The most distinctive residue of this site is a methionine on a target helix, which the starting binder surrounds with side chains from a loop, a helix and two strands. The target is a DUF192 domain-containing protein from an Altiarchaeales archaeon, and the binder is a 65-residue miniprotein.

Target sequence: MPELPEGKTIVINENTYEVSFAETGMELMTGLKGVASLDPYAAMLFDFGMIMEVIMTPKGCLIPLDVAFISGDGKVEEIKTLDPANGFTQSSSMRVRYALEAPVGFFEQNGISVGDTISNL

Starting binder: KKPKYIHVDLDGMTEEEIDEAFREVYKRLEEDENAVIILELGDNVLVLSERGDVDLDEVEEEIEQ

This is the structural model for those sequences.
Amino acid sequence: MPELPEGKTIVINENTYEVSFAETGMELMTGLKGVASLDPYAAMLFDFGMIMEVIMTPKGCLIPLDVAFISGDGKVEEIKTLDPANGFTQSSSMRVRYALEAPVGFFEQNGISVGDTISNL
Amino acid sequence: KKPKYIHVDLDGMTEEEIDEAFREVYKRLEEDENAVIILELGDNVLVLSERGDVDLDEVEEEIEQ
């Protein structure tokens, strides 16, 4: 089981979440790929350090993941699924700074939707 | 204008070399709005672009090369 990076706290709709934090190149390339099981509330925040279109593939995922693409202001712009069984590449569809990867269902279970704001990024 | 696909193979690099590769990729993206960078590390793929309009079918074809 791969070691997850040191975490940080973020706030989504007044609720606090402890997430893993990816910011180095190795961490950004790895994300939650290669992880075979996750706590349903485990999530990983990516800080790309720049505002850009980000395109992710399910290649390398051992389990399906949901990904929120997040603007520089902390707005959730898109939520997509990376499903290794069904294989679709997913784009942020616009320029974003962050992504938040989590087990499938995490955003729905926590009431997190497109348009919500994330702070303490 | 047409995207310019650039492949960056990270296999065999140290973490420091990967961070340097990311810095070079970010510089390229700032310099060339048409660049679409395909970063590969083992089975892991990350694609970065300044465009916001990249065709996912084209990206899939590039990844399969």
């Amino acid at each position: 089981m791969p070691e997850l990076p040191e975490g940080k706290t973020i706030v989504i709709n007044e609720n606090t979440y402890e997430v893993s934090f990816a910011e180095t190149g190795m961490e950004l390339m790895t994300g939650l790929k290669g992880v075979a099981s996750l706590d349903p509330y485990a999530a990983m925040l990516f800080d790309f350090g720049m505002i850009m279109e980000v395109i992710m593939t399910p290649k390398g995922c051992l389990i399906p993941l949901d990904v929120a693409f997040i603007s520089g202001d902390g707005k959730v712009e898109e939520i997509k699924t990376l499903d290794p069984a069904n294989g679709f590449t997913q784009s942020s569809s616009m320029r974003v700074r962050y992504a938040l990867e989590a087990p499938v269902g995490f955003f729905e279970q926590n009431g997190i939707s497109v348009g919500d704001t994330i702070s303490n990024l | 204008k047409k995207p310019k696909y650039i492949h960056v193979d990270l296999d065999g690099m140290t973490e420091e070399e990967i961070d340097e590769a990311f810095r070079e990729v970010y510089k390229r993206l700032e310099e060339d709005e048409n660049a679409v960078i395909i970063l590969e590390l083992g089975d892991n793929v990350l694609v970065l672009s300044e465009r916001g309009d990249v065709d996912l079918d084209e990206v899939e074809e590039e990844i399969e090369q």

That methionine is target M29, contacted by binder L10, F22, L39, L41, N44 and L46. Binder strand 3 pairs with the target backbone at E53 and I55, while helix 2 reaches the target loop around T89. All structures and binding effects here are computed from predictions of the interface, not measured. Each trial mutates the template, meaning the best design so far.

## Trial 1: E60I

With E60I, predicted binding is much weaker. The glutamate on binder helix 2 hydrogen bonds to both the backbone and side chain of target T89. Isoleucine still rests against T89 but can make neither bond, and the salt bridge from binder E50 to target R95 also disappears. This part of the target probably needs a polar partner.

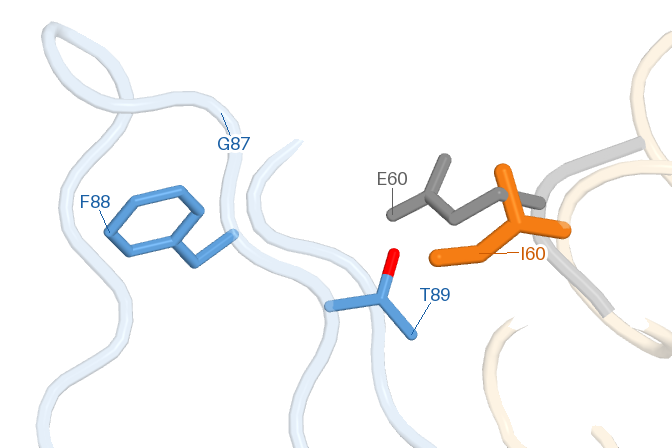
E60I beside target G87, F88 and T89, with the old side chain gray, the new one orange and target residues blue. The close-ups each come from a single predicted structure, whose polar contacts are dashed; the text follows the consensus of the predictions, so the two can differ.

## Trial 2: D43S+S49P

D43S+S49P makes predicted binding far weaker. In the template, binder D43 touches target K59, and binder S49 shares a backbone hydrogen bond with target E53. The mutant cannot be placed reliably, so its contacts are unknown. Proline lacks an amide hydrogen and fits poorly in a paired strand, making it the likelier culprit, though it is not tested alone.

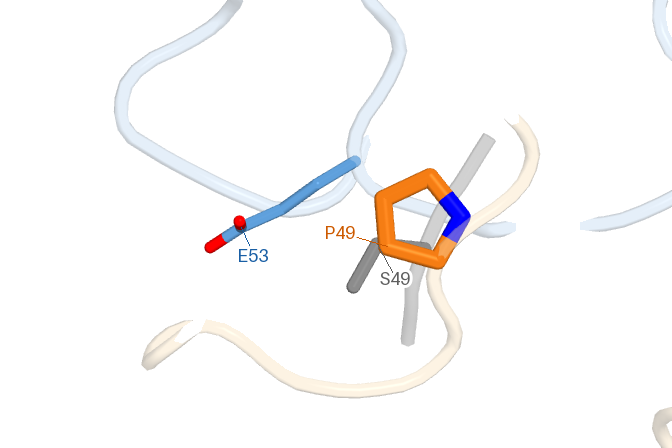
Binder S49P with target E53.

## Trial 3: D19Q+V47M

The pair D19Q+V47M weakens predicted binding. Binder Q19 keeps the hydrogen bond to the backbone of target G25 and adds contact with T24. Binder M47 pairs and packs with target I55, as valine does. The only loss is elsewhere, the salt bridge between binder E50 and target R95, so the local contacts do not explain the result.

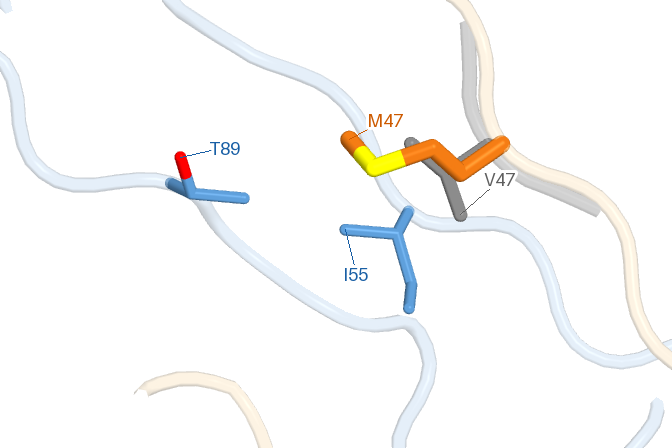
Binder V47M with target I55 and T89.

## Trial 4: F22Y+D43A

F22Y+D43A leaves predicted binding about the same, and the template stands. On binder helix 1, tyrosine covers target G25, L28 and M29 just as phenylalanine does, suggesting there is room for the hydroxyl. Binder A43 only grazes target K59 and G60, and binder N44 stops packing against target M29, with no evident net cost.

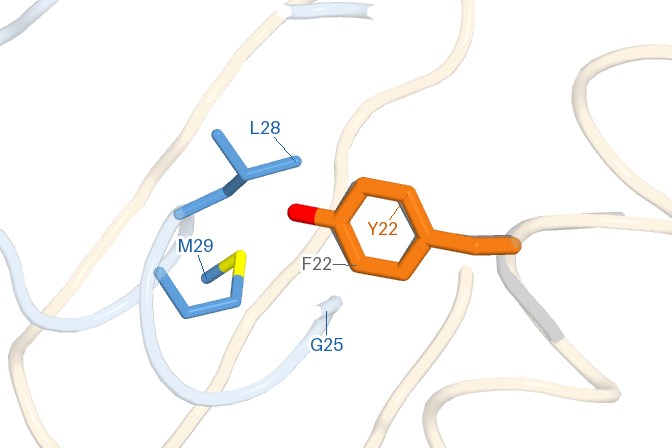
Binder F22Y with target G25, L28 and M29.

## Trial 5: I63S

After I63S, predicted binding is weaker. The isoleucine, near the end of binder helix 2, only brushes target T57, and serine has no consistent target contact. So small a loss hardly explains the outcome. Perhaps isoleucine helps hold the helix against the rest of the binder, which a small polar residue would do poorly.

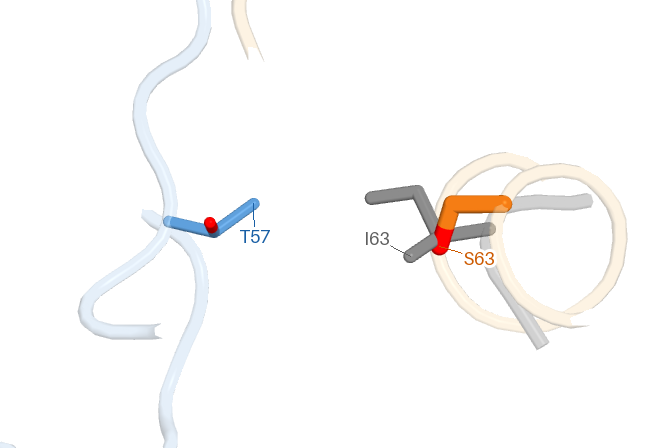
Binder I63S with target T57.

## Trial 6: E30L+E60D

E30L+E60D gives stronger predicted binding and becomes the template. Binder position 30, on helix 1, lies against target M50 before and after, and leucine is plausibly a better partner for methionine than a charged glutamate. Binder D60 retains a hydrogen bond to target T89, but loses the packing and the bond to its backbone. Binder L56 also loses contact with T89. Either mutation, or both, could supply the gain.

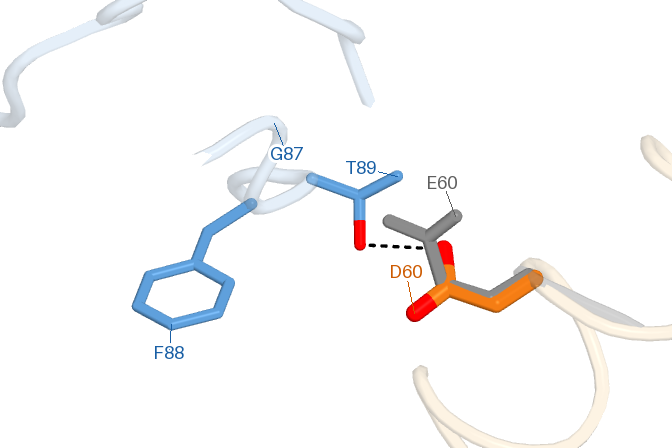
Binder E60D with target G87, F88 and T89.

## Trial 7: E15V+S49R

For E15V+S49R, predicted binding is weaker than for the new template. Binder V15 still meets target M26, and binder R49 keeps the strand bond to target E53. Nearby, however, binder D53 and V54 lose their backbone bonds to E53, and binder R51 comes against the like-charged target R95. Binder D43 also leaves target K59. A disturbed loop after strand 3 may be responsible, but neither mutation is isolated.

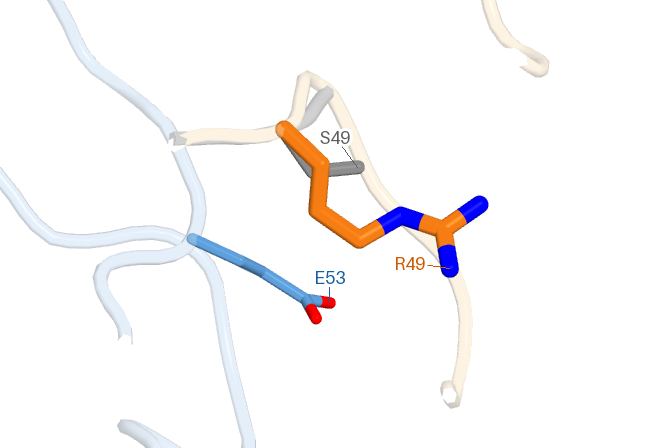
Binder S49R with target E53.

## Trial 8: F22Q+V54S

With F22Q+V54S, predicted binding is essentially unchanged, so neither is kept. Binder Q22 trades aromatic packing against target G25, L28 and M29 for a hydrogen bond to the G25 backbone. In the binder loop, S54 gives up packing against target E53 and I55, but keeps its backbone bond to E53 and adds one from its hydroxyl.

Elsewhere, binder L29 gains contact with target M50, binder V45 leaves target T57, and binder D53 loses its bond to target E53. The gains and losses may simply cancel.

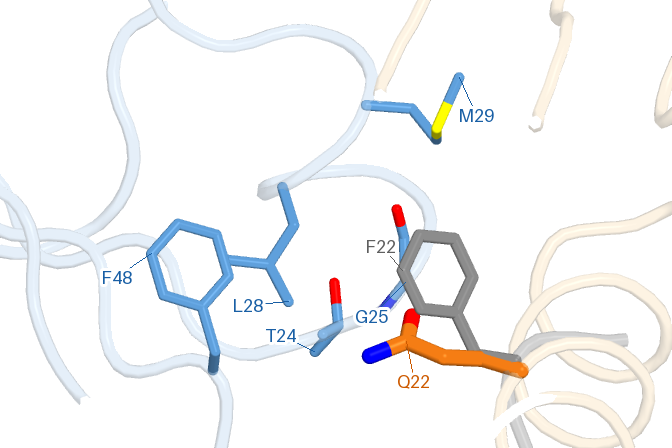
Binder F22Q with target T24, G25, L28, M29 and F48.

## Trial 9: L41I+D43E

L41I+D43E makes no real difference to predicted binding and is not carried forward. On binder strand 2, isoleucine contacts target M26 and M29 as leucine does, so these flexible methionines seem to accept either shape. Binder E43 has only marginal contact with target K59 and G60, and binder N44 again loses its packing against target M29.

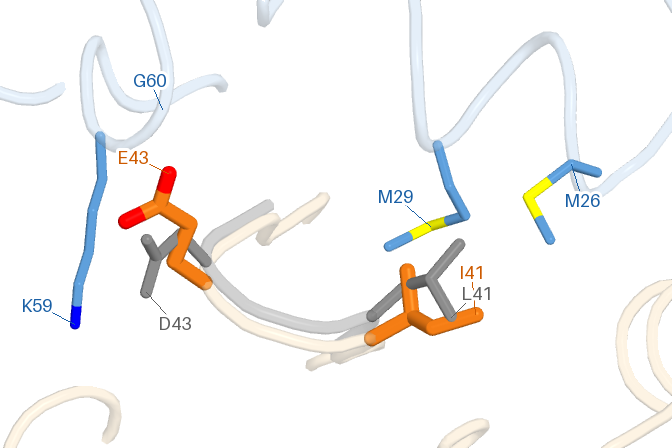
Binder L41I+D43E with target M26, M29, K59 and G60.

## Trial 10: V54I

V54I alone results in weaker predicted binding. Isoleucine preserves the packing against target E53 and I55, but the hydrogen bond from this binder residue's backbone to E53 is gone. The extra carbon may push the loop out of bonding position, showing how a conservative side chain change can cost a backbone interaction.

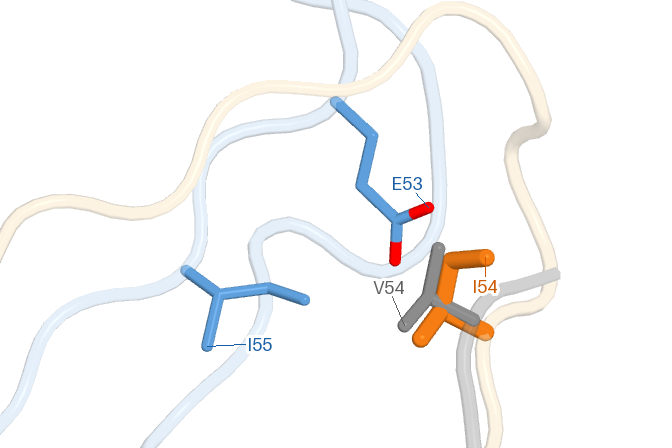
Binder V54I with target E53 and I55.

## Trial 11: E40K+V54T

E40K+V54T holds predicted binding roughly level, and the template stays. Binder position 40 only skims target M29 with either charge. Binder T54, close to valine in size, keeps the backbone bond to target E53 and the contact with I55, and swaps packing against E53 for another hydrogen bond. Binder D53 loses its own bond to E53, possibly offsetting that addition.

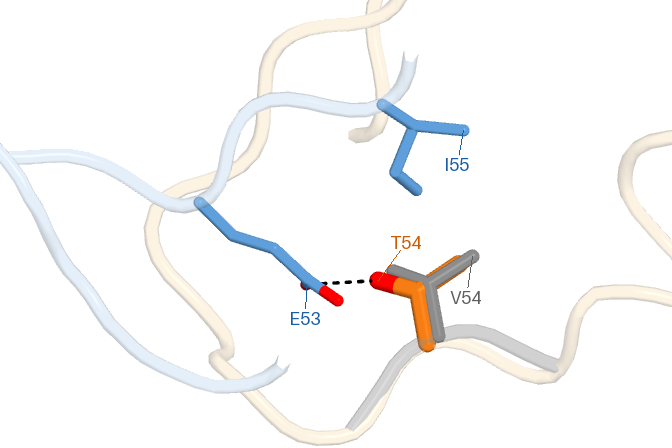
Binder V54T with target E53 and I55.

## Trial 12: V59Y

With V59Y, predicted binding is far weaker. Valine on binder helix 2 sits against target I55, whereas tyrosine finds no stable target contact. Binder Y26 loses its packing against target F48, binder V45 leaves target T57, and binder L56 moves from target S91 to T89. Such scattered changes suggest that the ring is too bulky here and shifts the whole binder.

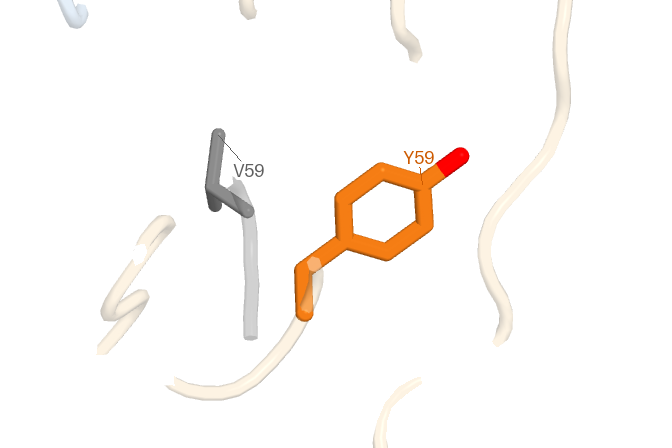
Binder V59Y, with the old binder overlaid on the new pose and no target residue near enough to draw.

## Trial 13: E40K

On its own, E40K leaves predicted binding about where it is and is not adopted. Glutamate and lysine at this strand 2 position both make only glancing contact with target M29. In agreement with trial 11, the charge here appears to matter little.

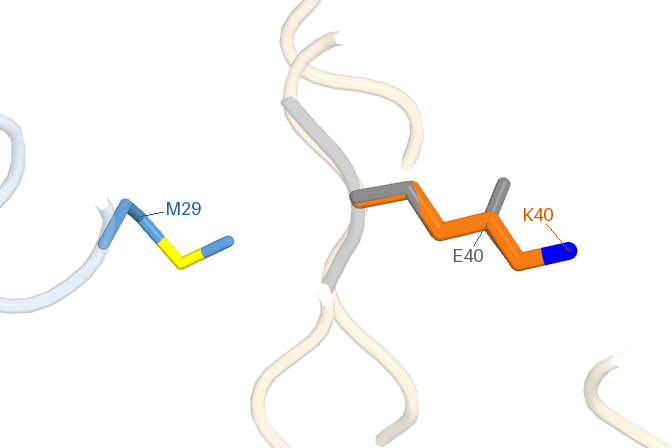
Binder E40K with target M29.

## Trial 14: Y26M+D43G

Y26M+D43G yields weaker predicted binding. The tyrosine on binder helix 1 hydrogen bonds to the backbone of target F48 and nestles among F48, M50 and M52. Its replacement reaches both target methionines but loses F48 entirely. Binder G43 scarcely reaches target K59, and binder N44 stops packing against target M29. Similar losses around position 43 pass without net cost in trials 4 and 9, which points to the missing tyrosine, although glycine's flexibility could contribute.

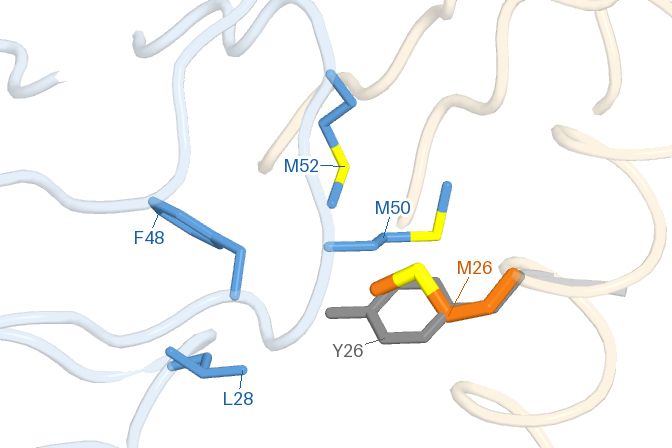
Binder Y26M with target L28, F48, M50 and M52.

## Trial 15: L56V

L56V strengthens predicted binding and joins the template. Leucine on binder helix 2 contacts target I55 and S91, while valine contacts T89 instead. This single mutation accounts for the gain, although the contacts do not make the reason obvious. A shorter side chain may let the helix settle more comfortably against the target loop.

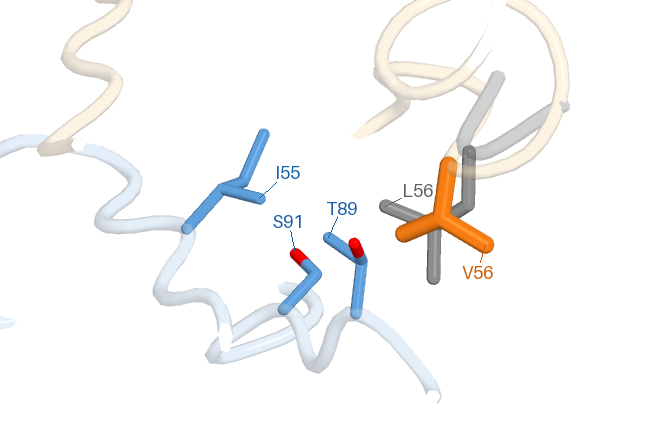
Binder L56V with target I55, T89 and S91.

## Trial 16: V47I+E50M

With V47I+E50M, predicted binding is stronger, and both are kept. Binder I47 maintains the strand bond and packing with target I55. At binder position 50, methionine replaces the salt bridge to target R95 with packing against M52 and R95 and a backbone hydrogen bond to R95. Binder L29 gains contact with target M50, while binder V59 loses target I55. Broader hydrophobic coverage may outweigh the lost charge pair, but the two mutations' contributions cannot be separated.

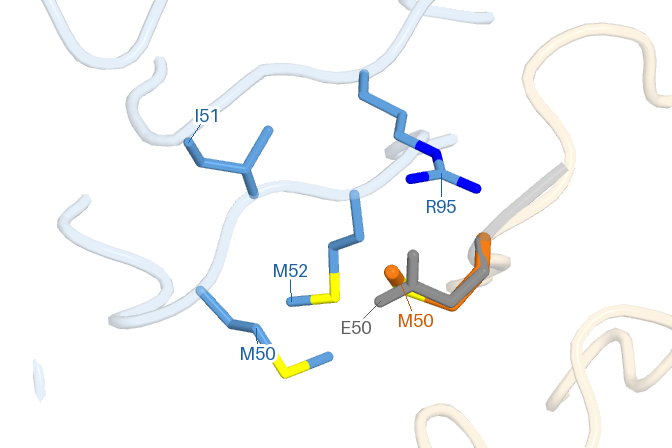
Binder E50M with target M50, I51, M52 and R95.

## The resulting design

The best design overall carries E30L+V47I+E50M+L56V+E60D. Its predicted binding is much stronger than the starting binder's, and its interface is modelled with confidence.

Final sequence: KKPKYIHVDLDGMTEEEIDEAFREVYKRLLEDENAVIILELGDNVLILSMRGDVDVDEVDEEIEQ

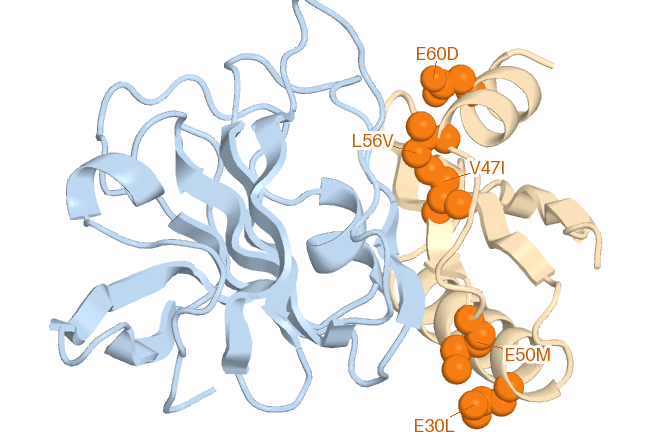
The whole final complex, with the target pale blue, the binder pale orange and side chains that differ from the start as orange spheres.

## What this target wants

The predictions favor hydrophobic cover for the target's methionines. Binder L10, I18, F22, L39, L41 and L46 gather around target M26 and M29, while binder Y26, L29, L30, L48 and M50 cover target M50 and M52. Tyrosine seems well suited to binder position 26, where it also bonds to the target backbone. The ring at 22 looks more negotiable, at least alongside V54S.

They also favor intact backbone pairing from binder positions 47 and 49 to target I55 and E53. The better designs have a beta-branched valine or isoleucine at 47 and serine at 49. Binder position 54 appears to need something no larger than valine, preserving its backbone bond to target E53. On helix 2, the preferred pattern is valine at 56 and 59, a hydrogen bond acceptor such as aspartate at 60 facing target T89, and isoleucine at 63. Binder positions 40 and, less certainly, 43 appear forgiving.

The predictions argue directly against V54I and I63S, and strongly against V59Y and E60I. Proline or arginine at binder position 49 and methionine at 26 or 47 are also best avoided, though that evidence comes only from paired mutations.